# Fitting a minibinder to an Alcaligenaceae thioesterase

The target was a thioesterase from Alcaligenaceae: MPVRLRLPPPVCRFFEQEPDALCFTASTHRGLPPYRQTMSIPSGYTIVHRPSEFTDLCGPFYEKKENGVRTELAMRIQDKHRNLRGIAHGGLLVTLADSALGDAIIECYDEPIGLVTVTLSTDFLRPTKIGDWARAIVDVQRAGRRMAFAECSVYVEEDKVLRASGVFAVMDPAGRR

The starting design was a 63-residue minibinder: MSFDEEDAEEMEELFREMLENGKIDFDTVFNVLLFFYFFASDPKDRELIKRLLAAIREIFRRR

In silico complex, binder last:
């Protein structure tokens, strides 16, 4: 009896995640041609799925993991991210940092939590150019019952371009007593 | 959002540490406590947050 190598199931990766996948058509591509989110991605990064509509507009975002633990949240700076001076919009870099901070804090808790940014302090240290690969690295300093504190550094190559720190409110999960 | 005595004790410890190592300033502590005050779900929790603010002010006034 010949033994056949099992191909990956073709359906579970697409139809299970998107019940209306058949509505996905070429029309969803209008206004896409200059998008640079499909540019070369450094090895070791995988795309982060399921952001909100806001983070979809800002993204795509990528993660790097080591031993199952995220070490970086990253993105390619694209034309859509430019400010009027032609460099990366500061608000976009803040979004990257805030997203990285929130994700890292959530990972500190064994159960689902809500998380709200209460204060976020940022310093822009160097301009970030279109085409740069920006990497956010987080140090969670405290993760308490109601409050968390963390710091984030954003790098392009070896240069720190942004420093951030934040205080976050930890909310009860829905249905928790 | 609920807020009890244990929460207040933990927050005081965290604020003290962060203030002493220069990670935040007092204005930041005040703004964070204001956030919790307005998001507290009942008046008892608000009173606890007020007491926490007073304790924090006293700690740093004595310096």
């Amino acid at each position: 009896m010949p033994v056949r190598l099992r191909l990956p199931p073709p359906v579970c990766r697409f139809f299970e995640q998107e019940p209306d996948a058949l509505c996905f058509t070429a029309s969803t591509h209008r206004g896409l041609p200059p998008y640079r989110q499909t540019m070369s991605i450094p090895s070791g990064y995988t795309i982060v799925h399921r952001p909100s509509e806001f983070t979809d507009l800002c993204g795509p975002f990528y993660e790097k993991k080591e031993n199952g633990v995220r070490t970086e949240l990253a993105m390619r700076i694209q034309d859509k991210h430019r400010n009027l001076r032609g460099i990366a919009h500061g608000g976009l870099l803040v979004t990257l940092a805030d997203s990285a901070l929130g994700d890292a804090i959530i990972e500190c808790y064994d159960e689902p939590i809500g998380l709200v940014t209460v204060t976020l302090s940022t310093d822009f240290l160097r301009p970030t150019k279109i085409g740069d690969w920006a990497r956010a690295i987080v140090d969670v300093q405290r993760a308490g019952r109601r409050m968390a504190f963390a710091e984030c550094s954003v790098y392009v190559e070896e240069d720190k371009v942004l420093r951030a720190s934040g205080v976050f409110a930890v909310m009860d999960p829905a249905g928790r007593r | 959002m609920s807020f009890d005595e244990e929460d207040a004790e933990e927050m005081e410890e965290l604020f003290r540490e962060m203030l002493e190592n220069g990670k935040i300033d007092f204005d930041t502590v005040f703004n964070v406590l204001l956030f919790f005050y307005f998001f507290a779900s009942d008046p008892k929790d608000r009173e606890l947050i007020k007491r926490l603010l007073a304790a924090i002010r006293e700690i740093f006034r004595r310096r």

The site lay on target strands carrying the nonpolar V116, V118, M147, F149, V167, A169 and M171, along with T119, R142 and E151. A target loop added G144, R145 and R146. The binder's N-terminal loop and first helix faced the arginines, M147 and F149, while its second helix covered the valines and A169. Throughout, residues numbered above 100 belong to the target and the rest to the binder.

Every structure and outcome here was computed, and none was measured. Each candidate was built from the best design so far and compared with it.

## M11R and M18R

Once M11R and M18R were introduced, the design became a far weaker binder in the prediction. In the first helix, M11 had rested on target M147 and M18 on F149. The candidate could not be placed reliably, so its contacts were unknown. Putting positive charges on a greasy patch near the target's arginines was probably costly, though neither replacement was tested alone.

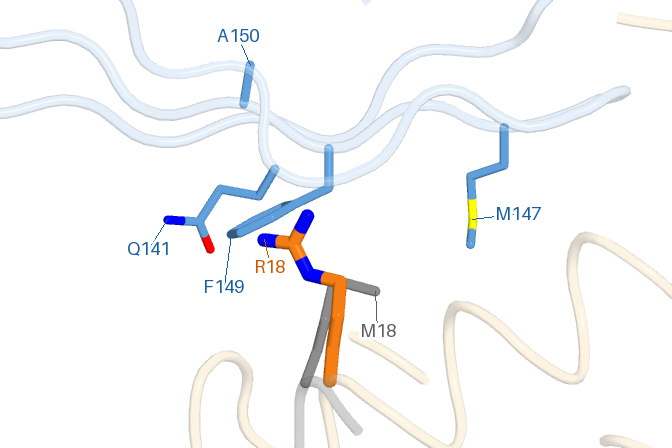
M18R laid onto the earlier design's pose near target M147 and F149, with the old side chain gray, the new one orange and target residues blue. The close-ups each come from a single predicted structure, whose polar contacts are dashed; the description keeps to bonds found in a majority of the models.

## L14D

Introducing L14D raised the predicted affinity. In the first helix, L14 had leaned on target R142 and M147. D14 lay against R142 and F149 and formed a salt bridge with R142, answering a charge that leucine could not, which probably explained the gain. Binder F3 also reached R146 and F15 reached F149, while a few contacts from S2, E10 and K23 lapsed. L14D was carried forward.

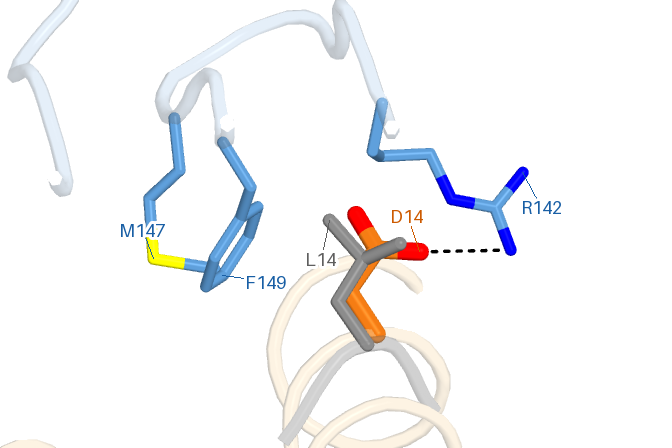
L14D beside target R142, M147 and F149.

## D14N and V32A

Applied together, D14N and V32A were predicted to disfavor binding strongly. Asparagine resembles aspartate but has no charge, and N14 lost the salt bridge, only grazing target R142. In the second helix, V32 had fitted against V118 and V167, which the smaller alanine scarcely reached. Either loss could have driven the result, and a new hydrogen bond from binder N31 to T119 did not compensate.

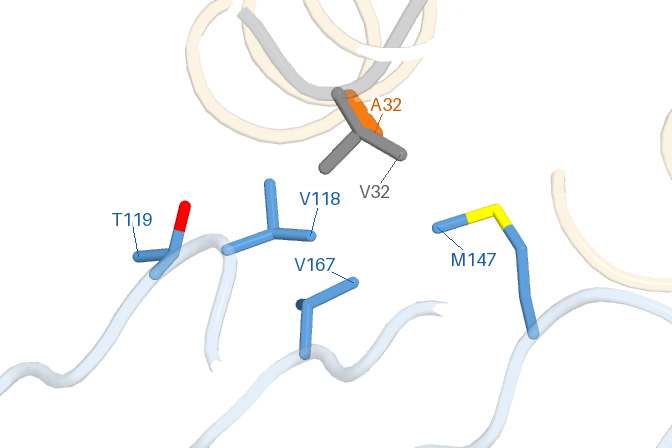
V32A beside target V118, T119, M147 and V167.

## F3P and F36S

The candidate with F3P and F36S was modelled as a much weaker binder. F3, in the N-terminal loop, had lain along target R146, and F36, in the second helix, had covered R146, M147 and A169. No trustworthy arrangement of the complex emerged. Removing both rings presumably took away too much nonpolar surface, and proline may also have constrained the loop.

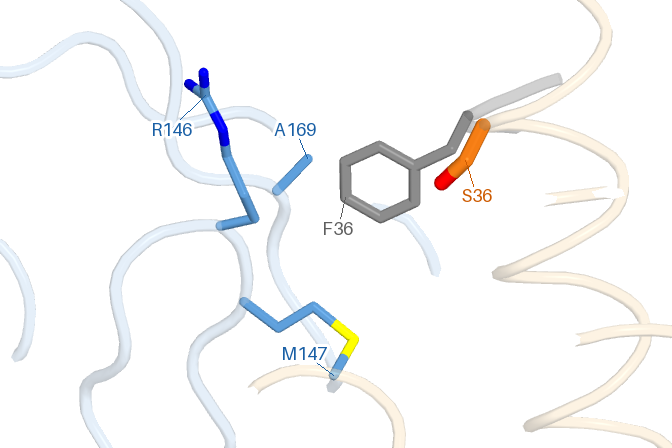
F36S laid onto the earlier design's pose near target R146, M147 and A169.

## K23Y

With K23Y in place, the predicted binding became far weaker. K23, in the loop between the first two helices, had formed a salt bridge with target E151, whereas tyrosine merely brushed Q141. The bridge from binder D7 to R146 also disappeared. This single replacement suggested that a positive charge belonged opposite E151.

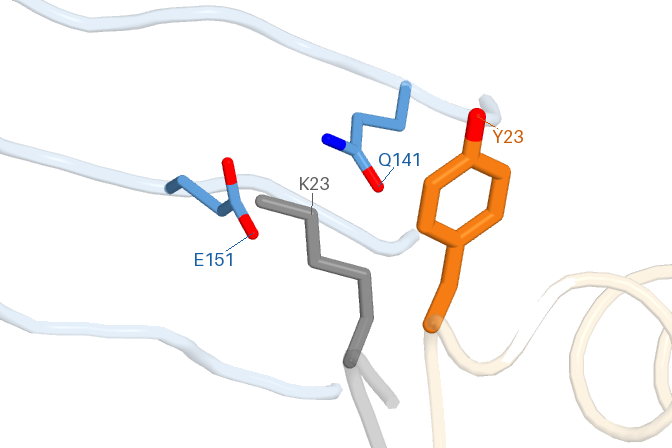
K23Y beside target Q141 and E151.

## E10L and D14M

Introducing E10L and D14M sharply lowered the computed affinity. In the first helix, E10 had accepted a hydrogen bond from the backbone of target R145, which leucine could not do. M14 touched R142 and M147 but gave up the salt bridge, and binder F15 and I24 left F149. Nonpolar side chains seemed a poor exchange for these acids, though their separate costs were unknown.

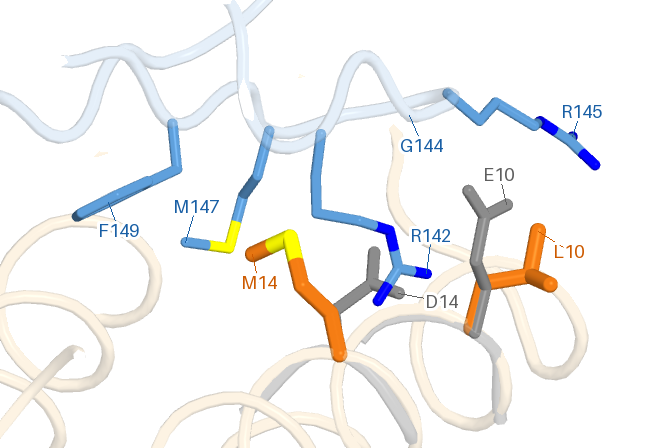
D14M and E10L beside target R142, G144, R145, M147 and F149.

## I24A

Applied to the best design so far, I24A heavily disfavored binding in the model. From the loop between the helices, I24 had rested against target F149, but alanine made no lasting contact. Binder F15 also lost F149, and F36 lost M147. The bulk of isoleucine probably helped hold this nonpolar cluster together.

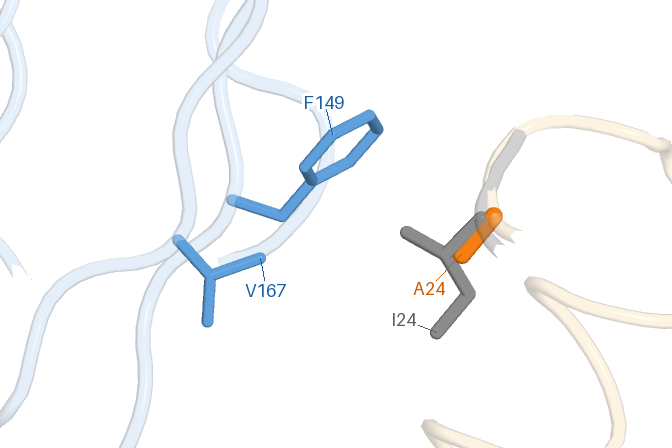
I24A beside target F149 and V167.

## F35E

The F35E candidate was predicted to be a far weaker binder. From the second helix, F35 had spread over target V116, V118 and A169. Glutamate kept only A169, and contacts around M147 and F149 were reshuffled. A carboxylate gives up favorable hydration on entering such a patch, which likely added to the cost of losing the ring.

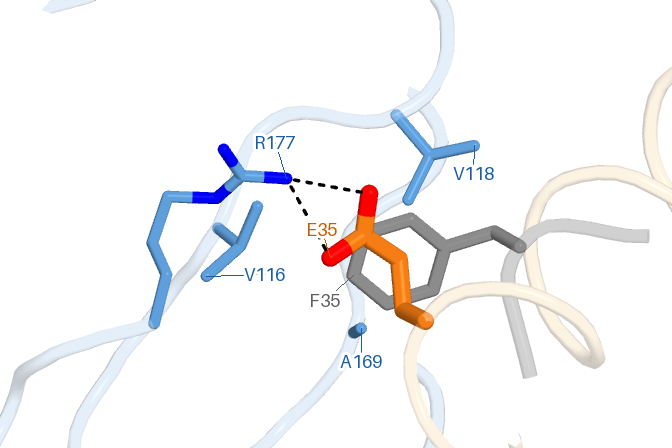
F35E beside target V116, V118, A169 and R177.

## V32I

Once V32I was introduced, the design became a weaker binder by prediction. Isoleucine touched target V118 and V167 just as valine had, so the local contacts did not explain the decline. Elsewhere, binder F15 and I24 lost F149, and F3 lost R146. The extra carbon may have nudged the binder out of a close fit.

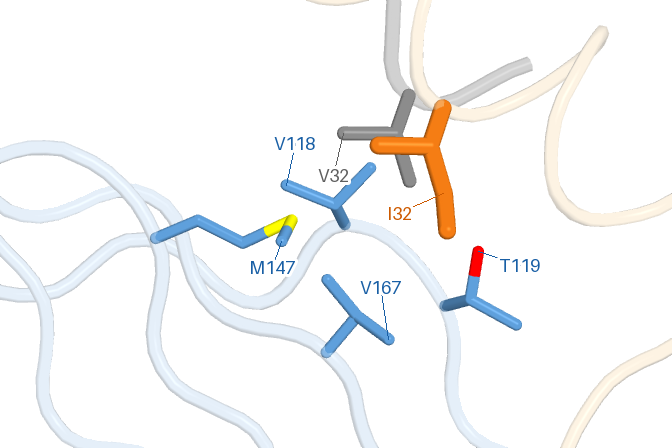
V32I beside target V118, T119, M147 and V167.

## S41D

Introducing S41D left the expected affinity about the same. Neither serine nor aspartate at this loop position held a steady contact with the target, so the added charge apparently had no partner. The best design so far retained S41.

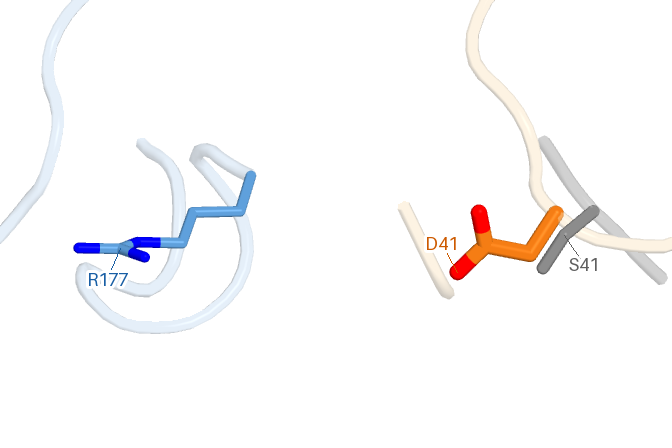
S41D with target R177.

## E17D and V32K

Together, E17D and V32K strongly disfavored the modelled binding. In the first helix, E17 had formed a salt bridge with target R142, while V32 had sat against V118 and V167. The prediction settled on no dependable complex. A long, charged lysine seemed ill suited to those valines, but the shorter reach of aspartate could also have contributed.

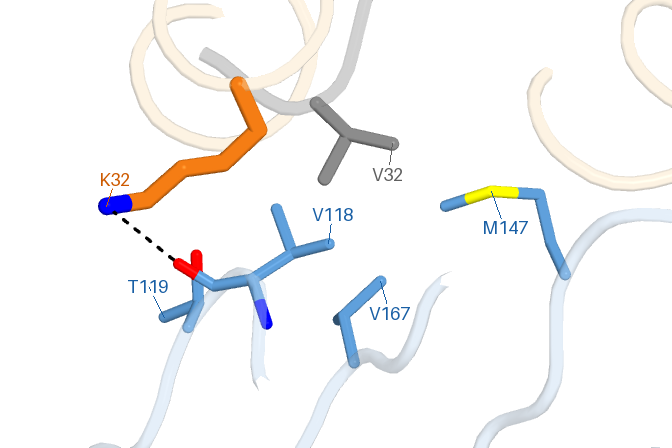
V32K beside target V118, T119, M147 and V167.

## S2A

The S2A candidate, set against the best design so far, was computed to be a roughly equivalent binder. This N-terminal residue hydrogen-bonded to target R146 through its backbone, and alanine did so too. The serine hydroxyl therefore seemed dispensable, but S2A was not adopted.

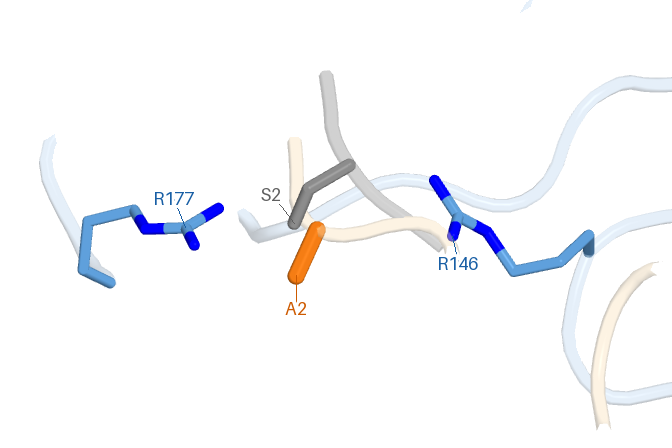
S2A with target R146 and R177.

## N31T and F39E

With N31T and F39E introduced, the design became a tighter binder in the prediction. Both lay in the second helix. N31 had only skimmed target V118, whereas the branched threonine settled against T119. Position 39 made marginal contact with M171 before and after, and binder E6 lost its salt bridge to R145. The new threonine contact was a plausible benefit, as was a polar residue at the interface edge, but neither was isolated. Both replacements were carried forward alongside L14D.

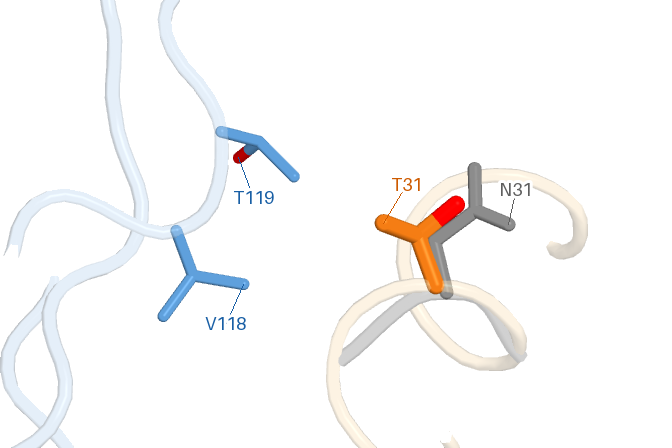
N31T beside target V118 and T119.

## D7N and E10W

Introducing D7N and E10W lowered the predicted affinity. In the first helix, D7 had formed salt bridges with target R145 and R146, and asparagine offered only a hydrogen bond and side-chain contact with R146. W10 lay against R145 without bonding to its backbone. Binder D4 also lost its bridge to R145, although E13 gained one to R142. Less negative charge facing the arginine loop was a likely cause.

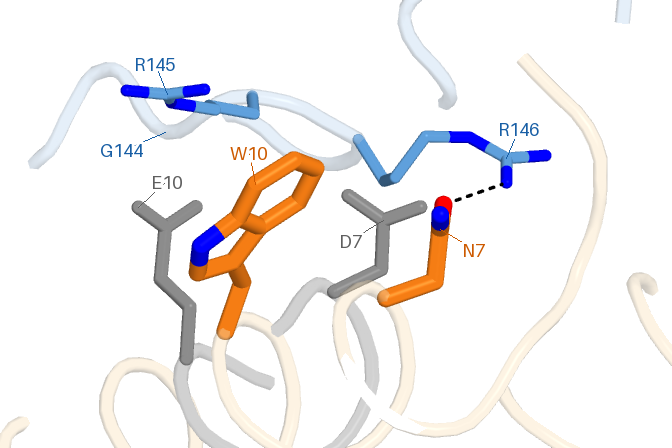
E10W and D7N beside target G144, R145 and R146.

## D14Y and F15W

Applied to the best design so far, D14Y and F15W were expected to disfavor binding greatly. Y14 touched target R142, M147 and F149 but formed no salt bridge. Next door, F15 had rested on M147 and F149, while tryptophan found no stable contact. The binder's K23 bridge to E151 and T31 contact with T119 vanished too, suggesting that the larger rings together disturbed the fit.

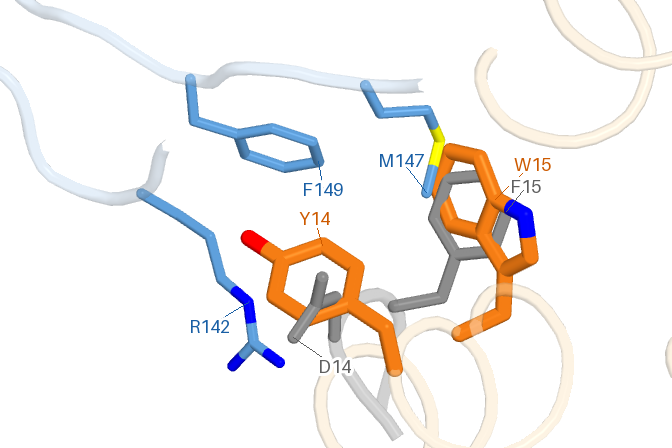
D14Y and F15W beside target R142, M147 and F149.

## F35Y

The F35Y candidate was modelled as about an equivalent binder. Tyrosine kept target V118 and A169 but lost V116 and M171, while binder E6 regained its bridge to R145. Set beside F35E, this suggested that an uncharged ring over V118 and A169 mattered more than reaching V116. F35 was retained.

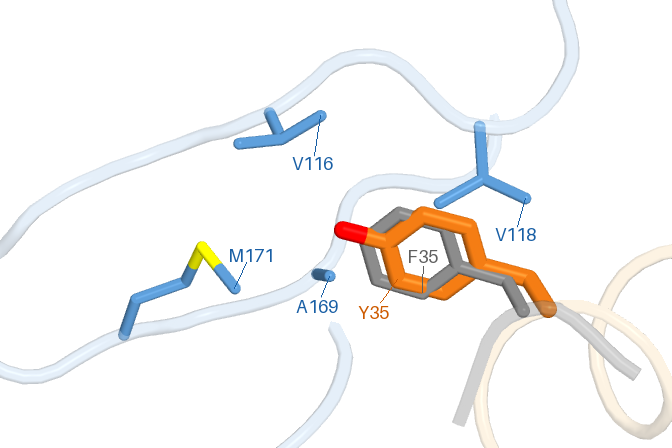
F35Y beside target V116, V118, A169 and M171.

## E10K and V32A

Once E10K and V32A were introduced, the predicted binding became much weaker. K10 still touched target R145 but lost the backbone hydrogen bond and brought like charges together. Binder D4 lost its bridge to R145 as E6 gained one. A32 contacted M147 in place of V118 and V167. Charge repulsion and an underfilled patch were both plausible causes.

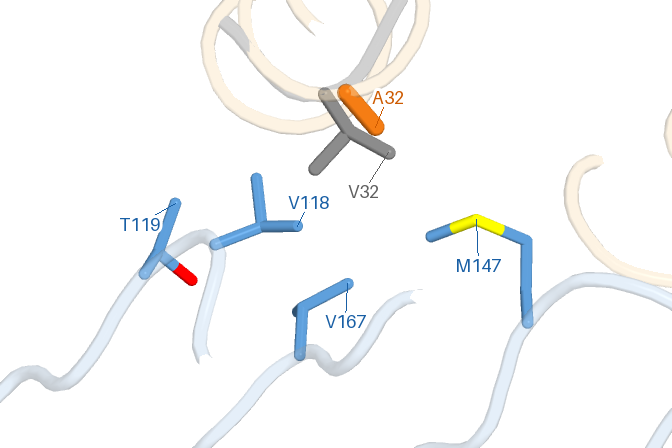
V32A beside target V118, T119, M147 and V167.

## The resulting design

The best design overall carried L14D, N31T and F39E: MSFDEEDAEEMEEDFREMLENGKIDFDTVFTVLLFFYFEASDPKDRELIKRLLAAIREIFRRR

It was predicted to bind far better than the starting design, with a confidently modelled interface.

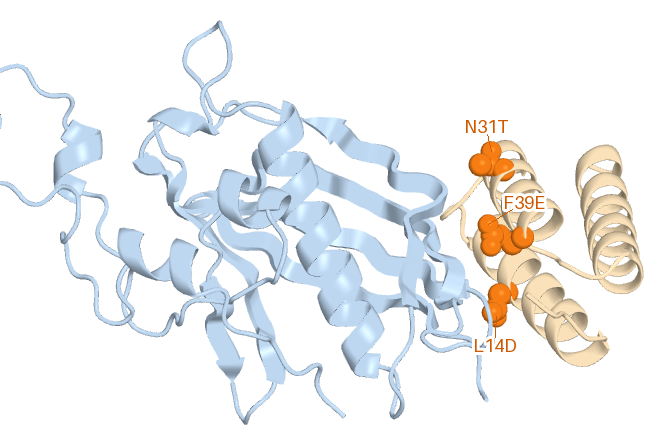
The final complex, with the target pale blue, the binder pale orange and the side chains that differ from the start as orange spheres.

## What this target wants from a binder

The predictions favor acidic side chains facing the target's arginines: D4 and D7 at the R145–R146 loop, E10 at the backbone of R145, and D14 and E17 at R142. The evidence is cleanest for D14, which improved on leucine as a single replacement. Target E151 calls for the opposite charge, supplied by K23.

On the strands, the predictions favor closely fitted nonpolar side chains. Binder M11, F15, M18 and I24 cover M147 and F149, with F36 spanning R146, M147 and A169. Valine suits position 32 against V118 and V167, and phenylalanine or tyrosine suits position 35. T31 against T119 and E39 at the edge are favored as a pair, while positions 2 and 41 tolerated the replacements tried.

The predictions argue against putting charges on the nonpolar patch, removing the acids that face the arginines or the lysine opposite E151, and shrinking I24. Added bulk also needs care, since even one more carbon at position 32 weakened the predicted binding.